The target is a thioesterase from Comamonas.

Target sequence: MARIQFADFDDAVFATRLVCPAPLHPGAHTDNVQLLQLASQARMQFFAQWRWRESDVAGVRVFVGDQAVQYRAEAFPHQAVEVQMAVRDIAAKGFDLVWRLVDADSGTLLTLGKIGVVCVDPHSKRPCDLPEALRQRLQQLQPLLAEA

Starting binder sequence: GPIPRMGVDVRAVDGAPARAVVTYRRDPDDDRLVDARIEVFVERDGEWRRVAVVEVDNAEEQVANTVLEVNVFPD

In silico complex, binder last:
């Protein structure tokens, strides 16, 4: 059971600059599918900071168990943005990544998001405990400096 | 009053049928939306079983602008 309450945050531990994709059809704004794609790119980079791929994080796979996005302002094709992430609720078999999407130039908040990450044993295909190496990395993260 | 629309997509990773039931809960005194409750069901062995419950708080009217995706893993 989970309760989602979107709240902005200022303690991001990871950030990456991205560009909103080309429109799905002429005149379209960036939609929920495209926002989840940006979040997926940022999540892959989040694990890559430790040379991990989502298919092999210290011997387990990581998957999205649940995720949600909340629109705060429209994003547009080709807009330069930044995805900023913080870690929440580290549990036995997973943890949450909360993220914010901001305009890369102005800092305007565009979207808030939450990703429930689940660790899965690649052999049994069932949820499993976080590897100790992953737990330690998550616990050692420090907030990025303001205005850095 | 009008019912807000939130996007919900659910699936079971093993391919079993999955469905969501969304209940928009309102304050009985003023009909203001309080939250959305999403119950996720998966059919296994001919029975629908509730496998997850997710609630989205409507503080600052956030339900209307929320899209939720749930992927259910086997036990």
């Amino acid at each position: 059971m989970a309760r989602i309450q979107f709240a902005d945050f200022d303690d991001a531990v990871f950030a990456t600059r991205l560009v909103c994709p080309a429109p799905l059809h002429p005149g379209a704004h960036t939609d929920n599918v495209q926002l989840l794609q940006l979040a997926s790119q940022a999540r892959m980079q989040f694990f890559a900071q430790w040379r991990w791929r989502e298919s092999d994080v210290a011997g387990v796979r990581v998957f999205v168990g649940d995720q949600a996005v909340q629109y705060r302002a429209e994003a547009f094709p080709h807009q330069a943005v930044e995805v900023q992430m913080a870690v929440r609720d580290i549990a036995a078999k997973g943890f949450d990544l909360v993220w914010r999407l901001v305009d890369a130039d102005s800092g305007t908040l565009l979207t808030l998001g939450k990703i429930g990450v689940v660790c899965v044993d690649p052999h049994s295909k069932r949820p499993c405990d976080l590897p100790e190496a992953l737990r330690q990395r998550l616990q050692q993260l420090q907030p990025l400096l303001a205005e850095a | 009053g009008p019912i807000p629309r939130m996007g919900v997509d659910v699936r079971a990773v093993d391919g079993a049928p999955a469905r969501a039931v969304v209940t928009y809960r309102r304050d009985p005194d003023d009909d203001r939306l309080v939250d959305a409750r999403i119950e996720v069901f998966v059919e296994r062995d001919g029975e629908w079983r509730r496998v997850a419950v997710v609630e989205v708080d409507n503080a600052e009217e956030q339900v209307a602008n929320t899209v939720l995706e749930v992927n259910v893993f086997p036990d």

Every structure and every change in binding described here is a computed prediction, not a measurement.

## Variant 1

What is the net effect on binding when the starting binder receives the mutations A52R and F73L?

Prediction: A large net loss.

Binder A52 has no lasting contact with the target, while F73 rests against a hydrophobic patch formed by target F63, V120 and P127. The variant cannot be placed reliably on the target, so there are no new contacts to explain the loss. The starting binder remains the parent sequence.

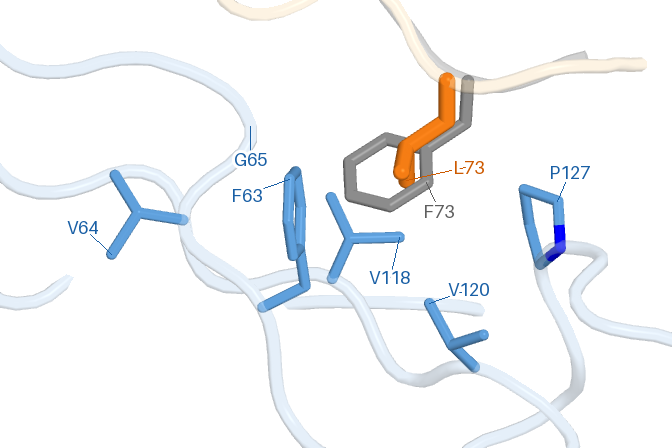
F73L near target F63, V118, V120 and P127, with the old side chain gray, the new one orange and target residues blue. These views use one predicted model apiece and draw its polar contacts as dashes; the text counts only contacts that most of the models share.

## Variant 2

With A52R, N58M and F73L together, does the binder become less sticky toward the target?

Prediction: No, it becomes stickier.

Binder positions 52 and 58 now join the interface: R52 hydrogen-bonds to the backbone of target G65, and M58 lies against target F6. Binder L73 keeps the hydrophobic patch and adds target V118. Only N58M separates this variant from the previous one, so it makes the difference in this background, perhaps because methionine suits an aromatic neighbor better than polar asparagine does. All three mutations enter the parent sequence.

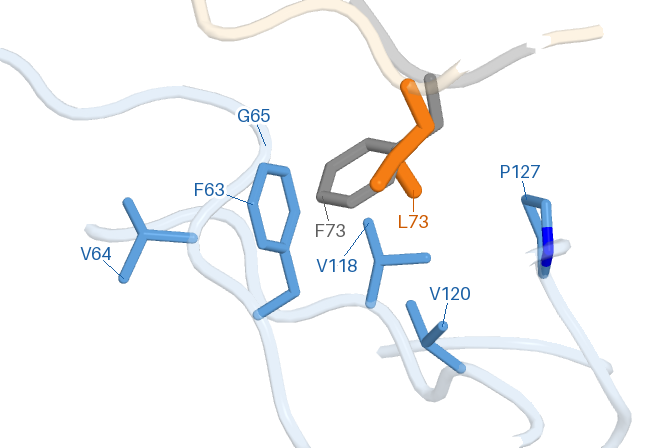
F73L beside target F63, V118, V120 and P127.

## Variant 3

Can you tell me whether V70L with P74W improves or worsens binding?

Prediction: It worsens it greatly.

Binder V70, in a strand, only grazes target G65 and D66, and binder P74, in a loop, only grazes target K125 and R126. Both replacements add bulk, and no dependable complex emerges. Light contact need not mean spare room, though either mutation could be responsible. Neither is kept.

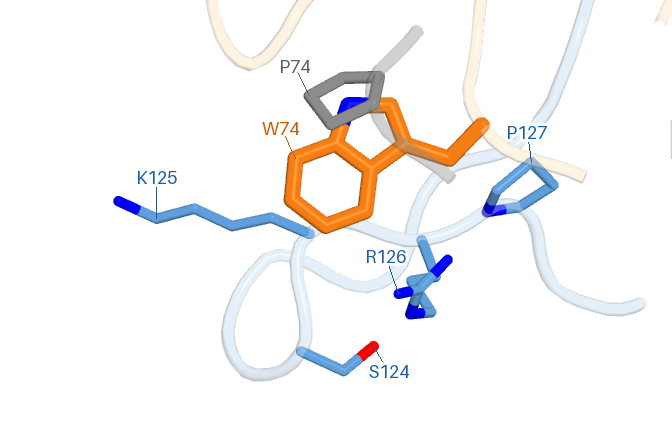
P74W near target K125, R126 and P127.

## Variant 4

Up, down or flat: how does V70H affect binding?

Prediction: Sharply down.

Here binder position 70 changes alone, and the variant has no convincing bound position. Valine's slight contact with target G65 and D66 hardly explains so large an effect. Its branching at the beta carbon favors a strand, and a larger, more polar histidine may disturb that strand or its fit. The parent sequence keeps V70.

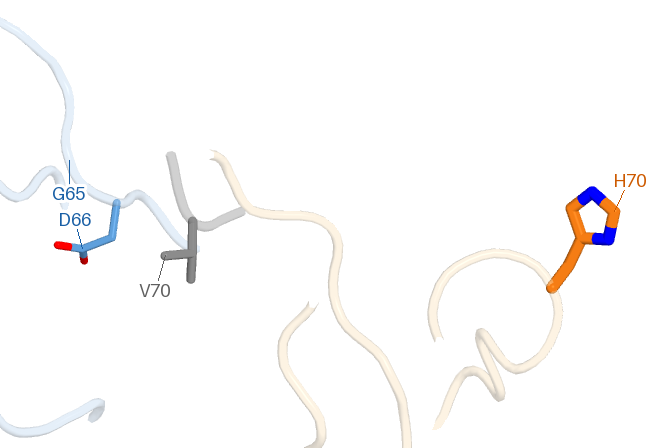
V70H laid onto the earlier design's pose, near target G65 and D66.

## Variant 5

After E55S and L73D, does the binder attach better than before?

Prediction: No, it attaches far less well.

Binder E55 pairs its backbone with target A2 and I4 and leans on target R3, while binder L73 covers the hydrophobic patch. The variant yields no trustworthy complex. Placing a charged aspartate against nonpolar side chains is a plausible cause, but the serine may contribute too. Both mutations are dropped.

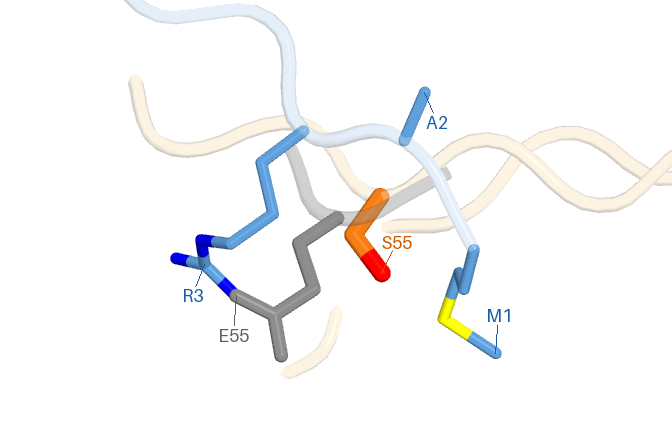
E55S beside target M1, A2 and R3.

## Variant 6

What is the net effect on binding when the parent sequence receives V56T?

Prediction: A large net loss.

Binder V56 makes only glancing contact with target I4, yet with threonine the binding mode becomes uncertain. Threonine has nearly the same shape, with a hydroxyl in place of a methyl group. That suggests the site needs to be nonpolar, whether for the interface or for the binder's own core. Valine stays.

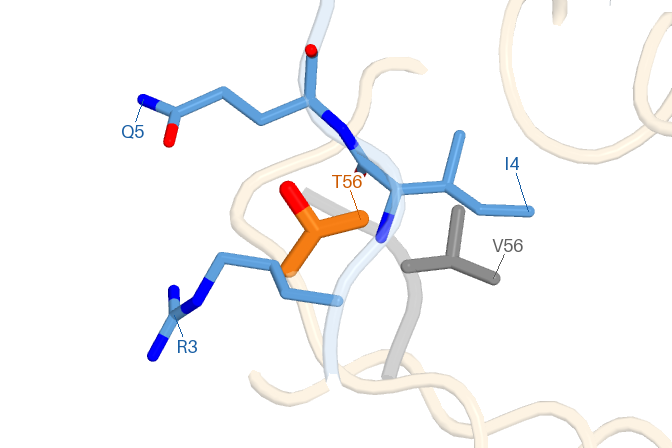
V56T laid onto the earlier design's pose, near target R3, I4 and Q5.

## Variant 7

With V70N, does the binder become less sticky?

Prediction: Yes, much less sticky.

Again the binder loses the valine beside target G65 and D66, and again it cannot be placed with confidence. Asparagine is close to valine in size, so bulk alone is an unlikely explanation. Leucine, histidine and asparagine all lack valine's beta branch, which may be what this strand needs, although leucine is not tested alone. The parent sequence is unchanged.

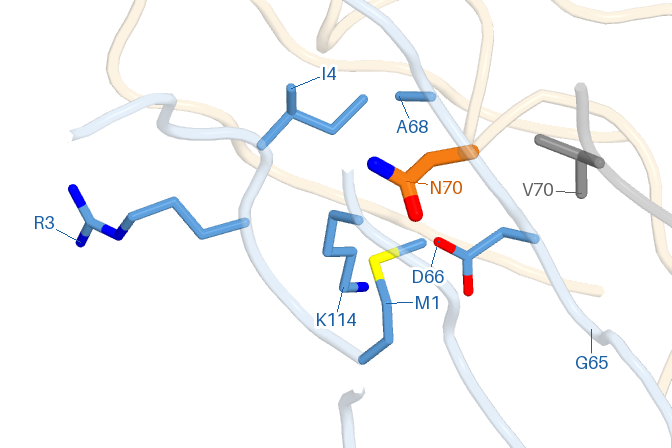
V70N laid onto the earlier design's pose, near target I4, G65, D66 and A68.

## Variant 8

Does A20P together with V54I improve or worsen binding?

Prediction: It improves it greatly.

Binder position 20 makes no persistent target contact before or after. Binder I54 meets target I4 as valine does, with more hydrophobic surface to offer. Elsewhere, binder V56 settles against target I4 and binder D35 forms a salt bridge with target R3, while binder M58 leaves target F6 and binder L68 leaves target I4 and A68.

A snugger fit around target I4 could explain the gain, but so could an effect of proline on the binder's fold. Both mutations join the parent sequence.

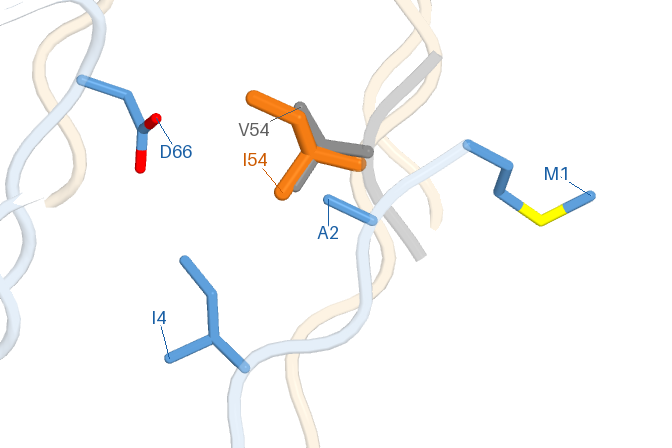
V54I among target M1, A2, I4 and D66.

## Variant 9

Up, down or flat: what does L73I do to binding?

Prediction: Flat.

Binder I73 keeps contact with target F63, V118 and P127 but loses V120. The patch appears to accept hydrophobic side chains of somewhat different shapes. With nothing gained, the parent sequence retains leucine.

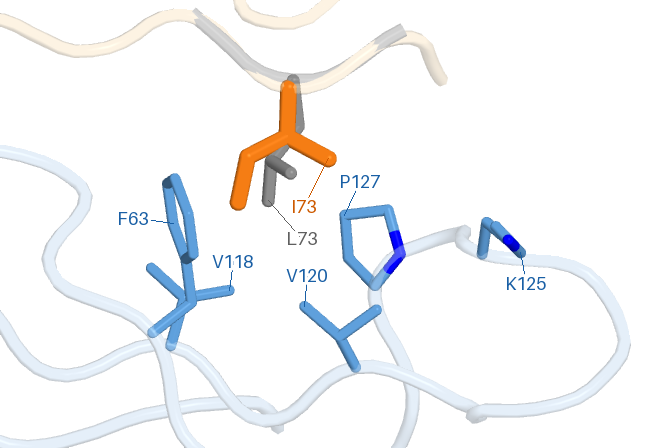
L73I beside target F63, V118, V120 and P127.

## Variant 10

Could you say whether the binder attaches better after I54M and Q62L?

Prediction: No, about as before.

Binder position 54 trades its contact with target I4 for one with target D66. Binder L62 keeps glutamine's contact with target Q70 and also reaches target R72. The two mutations may each be neutral or may offset one another, and neither is carried forward.

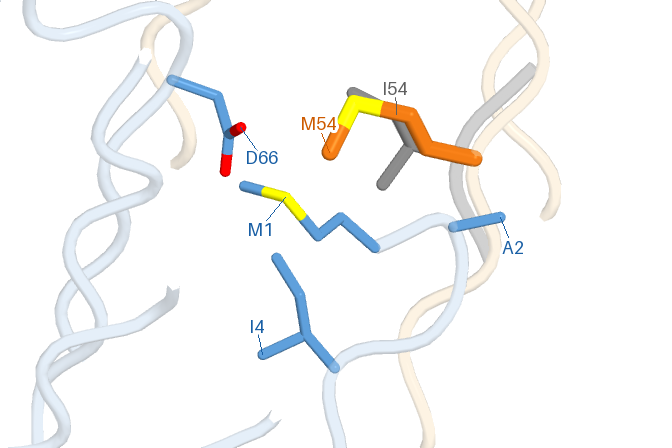
I54M near target M1, A2, I4 and D66.

## Variant 11

What is the net effect on binding of V53A, E55D and E69F?

Prediction: No net effect.

Binder A53 still touches target M1, and binder D55 preserves the salt bridge with target R3. Binder F69 gives up a side-chain hydrogen bond to target Q67 and meets target L36. All three positions keep their backbone hydrogen bonds to the target's strands, which may be why the side chains can vary. The parent sequence stands.

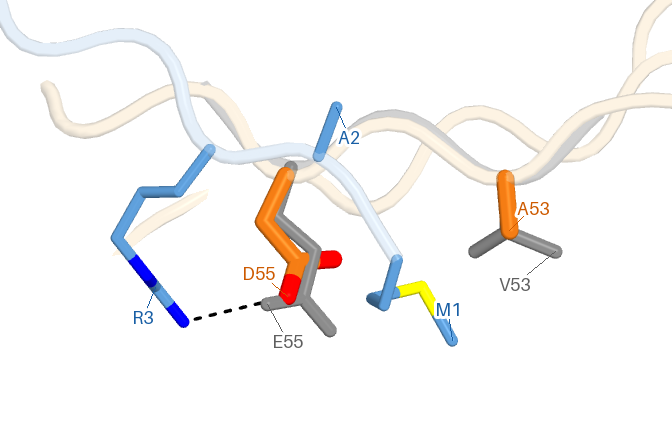
E55D and V53A alongside target M1, A2 and R3.

## Variant 12

Does Q62E make the binder less sticky toward the target?

Prediction: No, about equally sticky.

Binder E62 rests against target Q70 just as glutamine does. The new negative charge forms no salt bridge with nearby target R72, so the loop's contacts are much the same. The mutation is not kept.

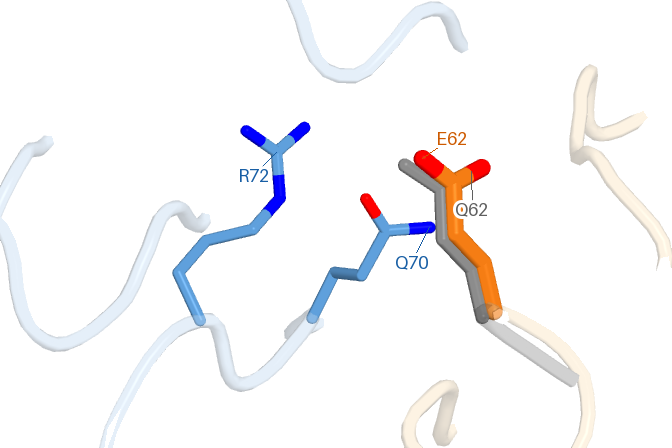
Q62E near target Q70 and R72.

## Variant 13

Can you tell me whether D57L, Q62Y and E69I together improve or worsen binding?

Prediction: Neither; the combination looks neutral.

Binder L57 loses aspartate's salt bridge with target R3 and its hydrogen bond to target Q5. Binder I69 loses the side-chain hydrogen bond to target Q67, while binder Y62 adds contact with target R72. Backbone pairing survives at positions 57 and 69, suggesting that the lost polar contacts are either dispensable or compensated. None of these mutations is retained.

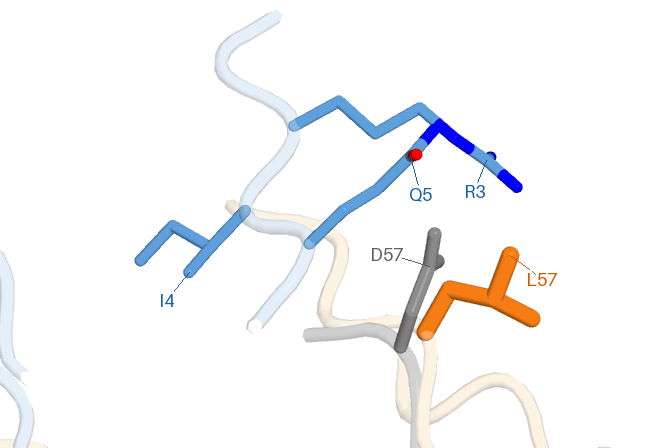
D57L beside target R3, I4 and Q5.

## Variant 14

Up, down or flat: how does D35T affect binding?

Prediction: Up.

Binder D35 has a salt bridge with target R3, whereas T35 only brushes that arginine. Elsewhere, binder Q62 and L68 gain contact with target R72 and A68, while binder N65 and V67 lose their packing against target Y71 and V69.

These contacts do not clearly explain the gain. An exposed salt bridge is often worth little, and threonine may suit this binder strand better than aspartate. D35T enters the parent sequence.

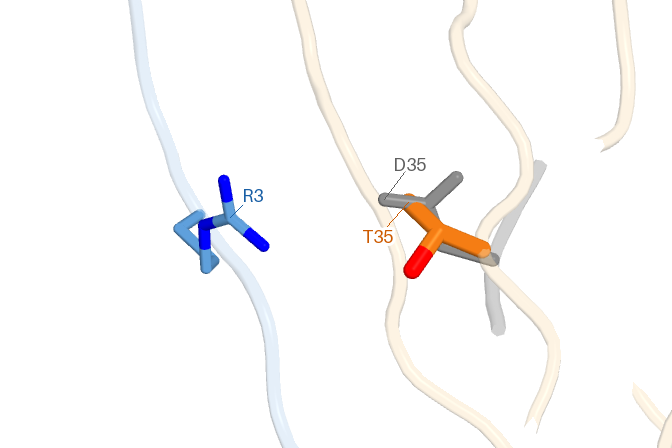
D35T near target R3.

## Variant 15

After R25E and E55R, does the binder attach better than before?

Prediction: No, about as before.

R25E removes a binder positive charge from beside target R3, while E55R puts one there and gives up a salt bridge. Binder R55 still pairs its backbone with target A2 and I4, which seems to matter more than the arrangement of charges. The parent sequence stays as it is.

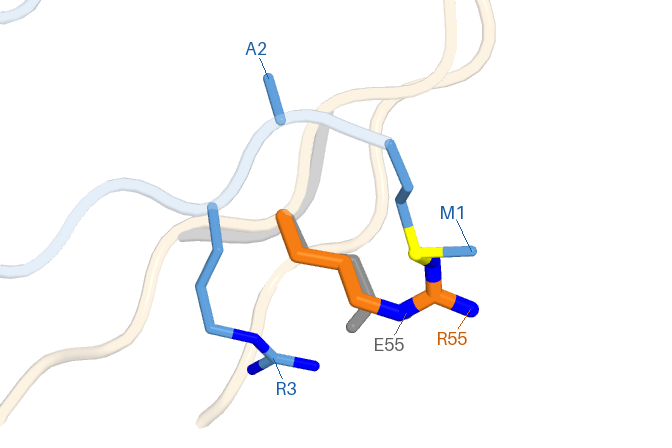
E55R alongside target M1, A2 and R3.

## Variant 16

What is the net effect on binding when the parent sequence receives E69D and L73F?

Prediction: No net effect.

Binder D69 maintains the backbone pairing with target Q67. Binder F73 covers target F63, V120 and P127 but not V118, and binder V13 and N71 lose contact with target F63. In this background, phenylalanine seems about as acceptable as leucine. Neither mutation is kept.

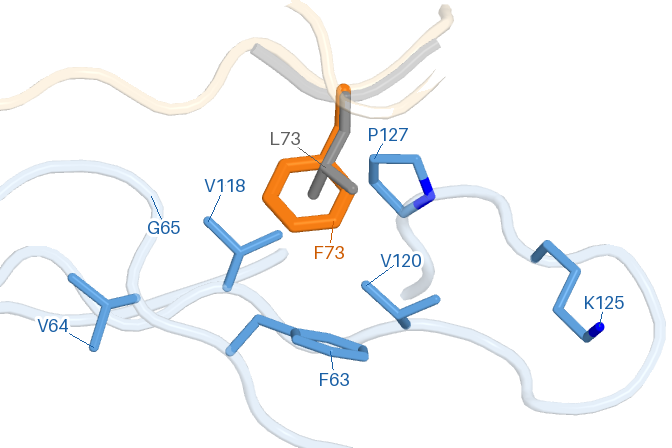
L73F beside target F63, V118, V120 and P127.

## Variant 17

With V13G and T66Q, does the binder become less sticky?

Prediction: Yes, far less sticky.

Binder V13 lies against target F63, while binder T66 touches target F6 and hydrogen-bonds to target Q70. The variant has no reliable bound arrangement. Glycine removes a hydrophobic side chain and loosens a loop, and glutamine replaces a compact, strand-favoring residue, so either could cause the loss. Both are dropped.

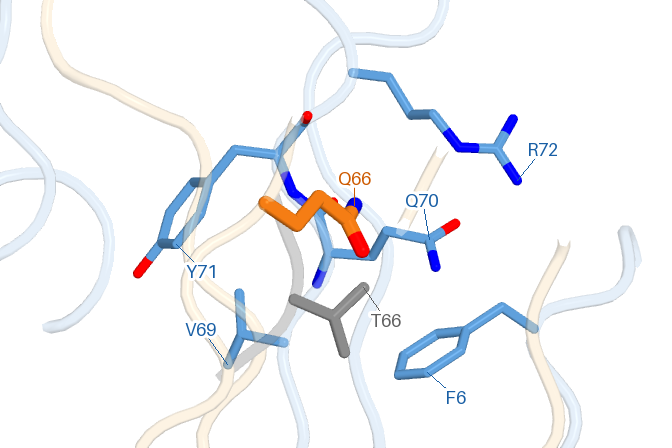
T66Q laid onto the earlier design's pose, near target F6, V69, Q70 and Y71.

## Variant 18

Does Q62D improve or worsen binding to the target?

Prediction: Neither; it looks neutral.

Binder D62 keeps the contacts with target Q70 and R72 and adds a salt bridge to the arginine. The cost of stripping water from the charges may cancel their attraction. The parent sequence retains Q62.

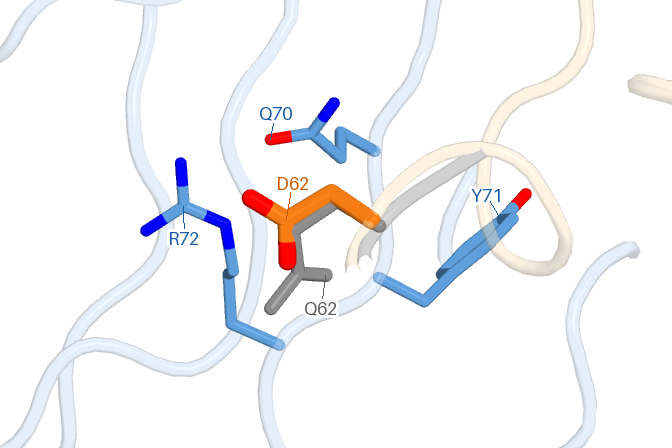
Q62D near target Q70, Y71 and R72.

## What this target wants

The best design carries A20P, D35T, A52R, V54I, N58M and F73L, and is predicted to bind far better than the start.

Final binder sequence: GPIPRMGVDVRAVDGAPARPVVTYRRDPDDDRLVTARIEVFVERDGEWRRVRVIEVDMAEEQVANTVLEVNVLPD

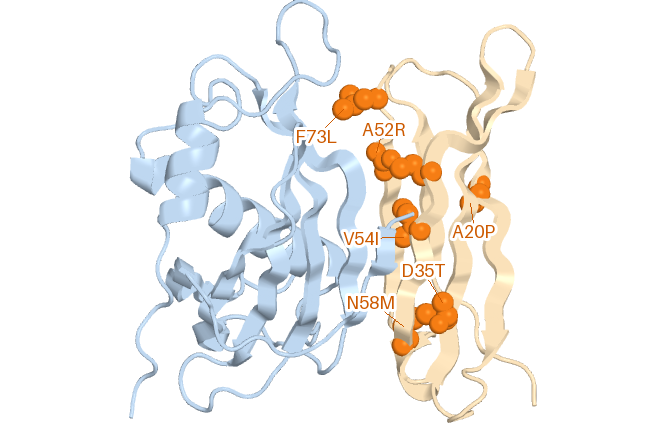
The whole final complex, with the target pale blue, the binder pale orange and side chains that differ from the start as orange spheres.

The predictions favor a binder that pairs its strands with the target's. Binder V53, E55 and D57 hydrogen-bond through the backbone to target A2 and I4, while binder N65, V67, E69 and N71 pair with target Y71, V69, Q67 and G65. Binder positions 53, 55, 57 and 69 accept other side chains in variants that preserve this pairing.

Between those positions, the predictions favor nonpolar, beta-branched residues: binder I54 and V56 against target I4, and valine at binder position 70. The target patch of F63, V118, V120 and P127 is suited by leucine, isoleucine or phenylalanine at binder position 73. Binder V13 and T66 are best left in place, though they are tested only together. Binder T35 helps, as does M58 alongside R52 and L73, and P20 shares its predicted gain with I54, although P20, T35 and M58 make no firm target contact in the final model.

The predictions argue against polar replacements at binder positions 56 and 70 and, less certainly, against a negative charge at 73 or extra bulk at 70 and 74. They offer little reward for salt bridges to target R3 or R72, and favor intact strand pairing supported by well-fitted hydrophobic side chains.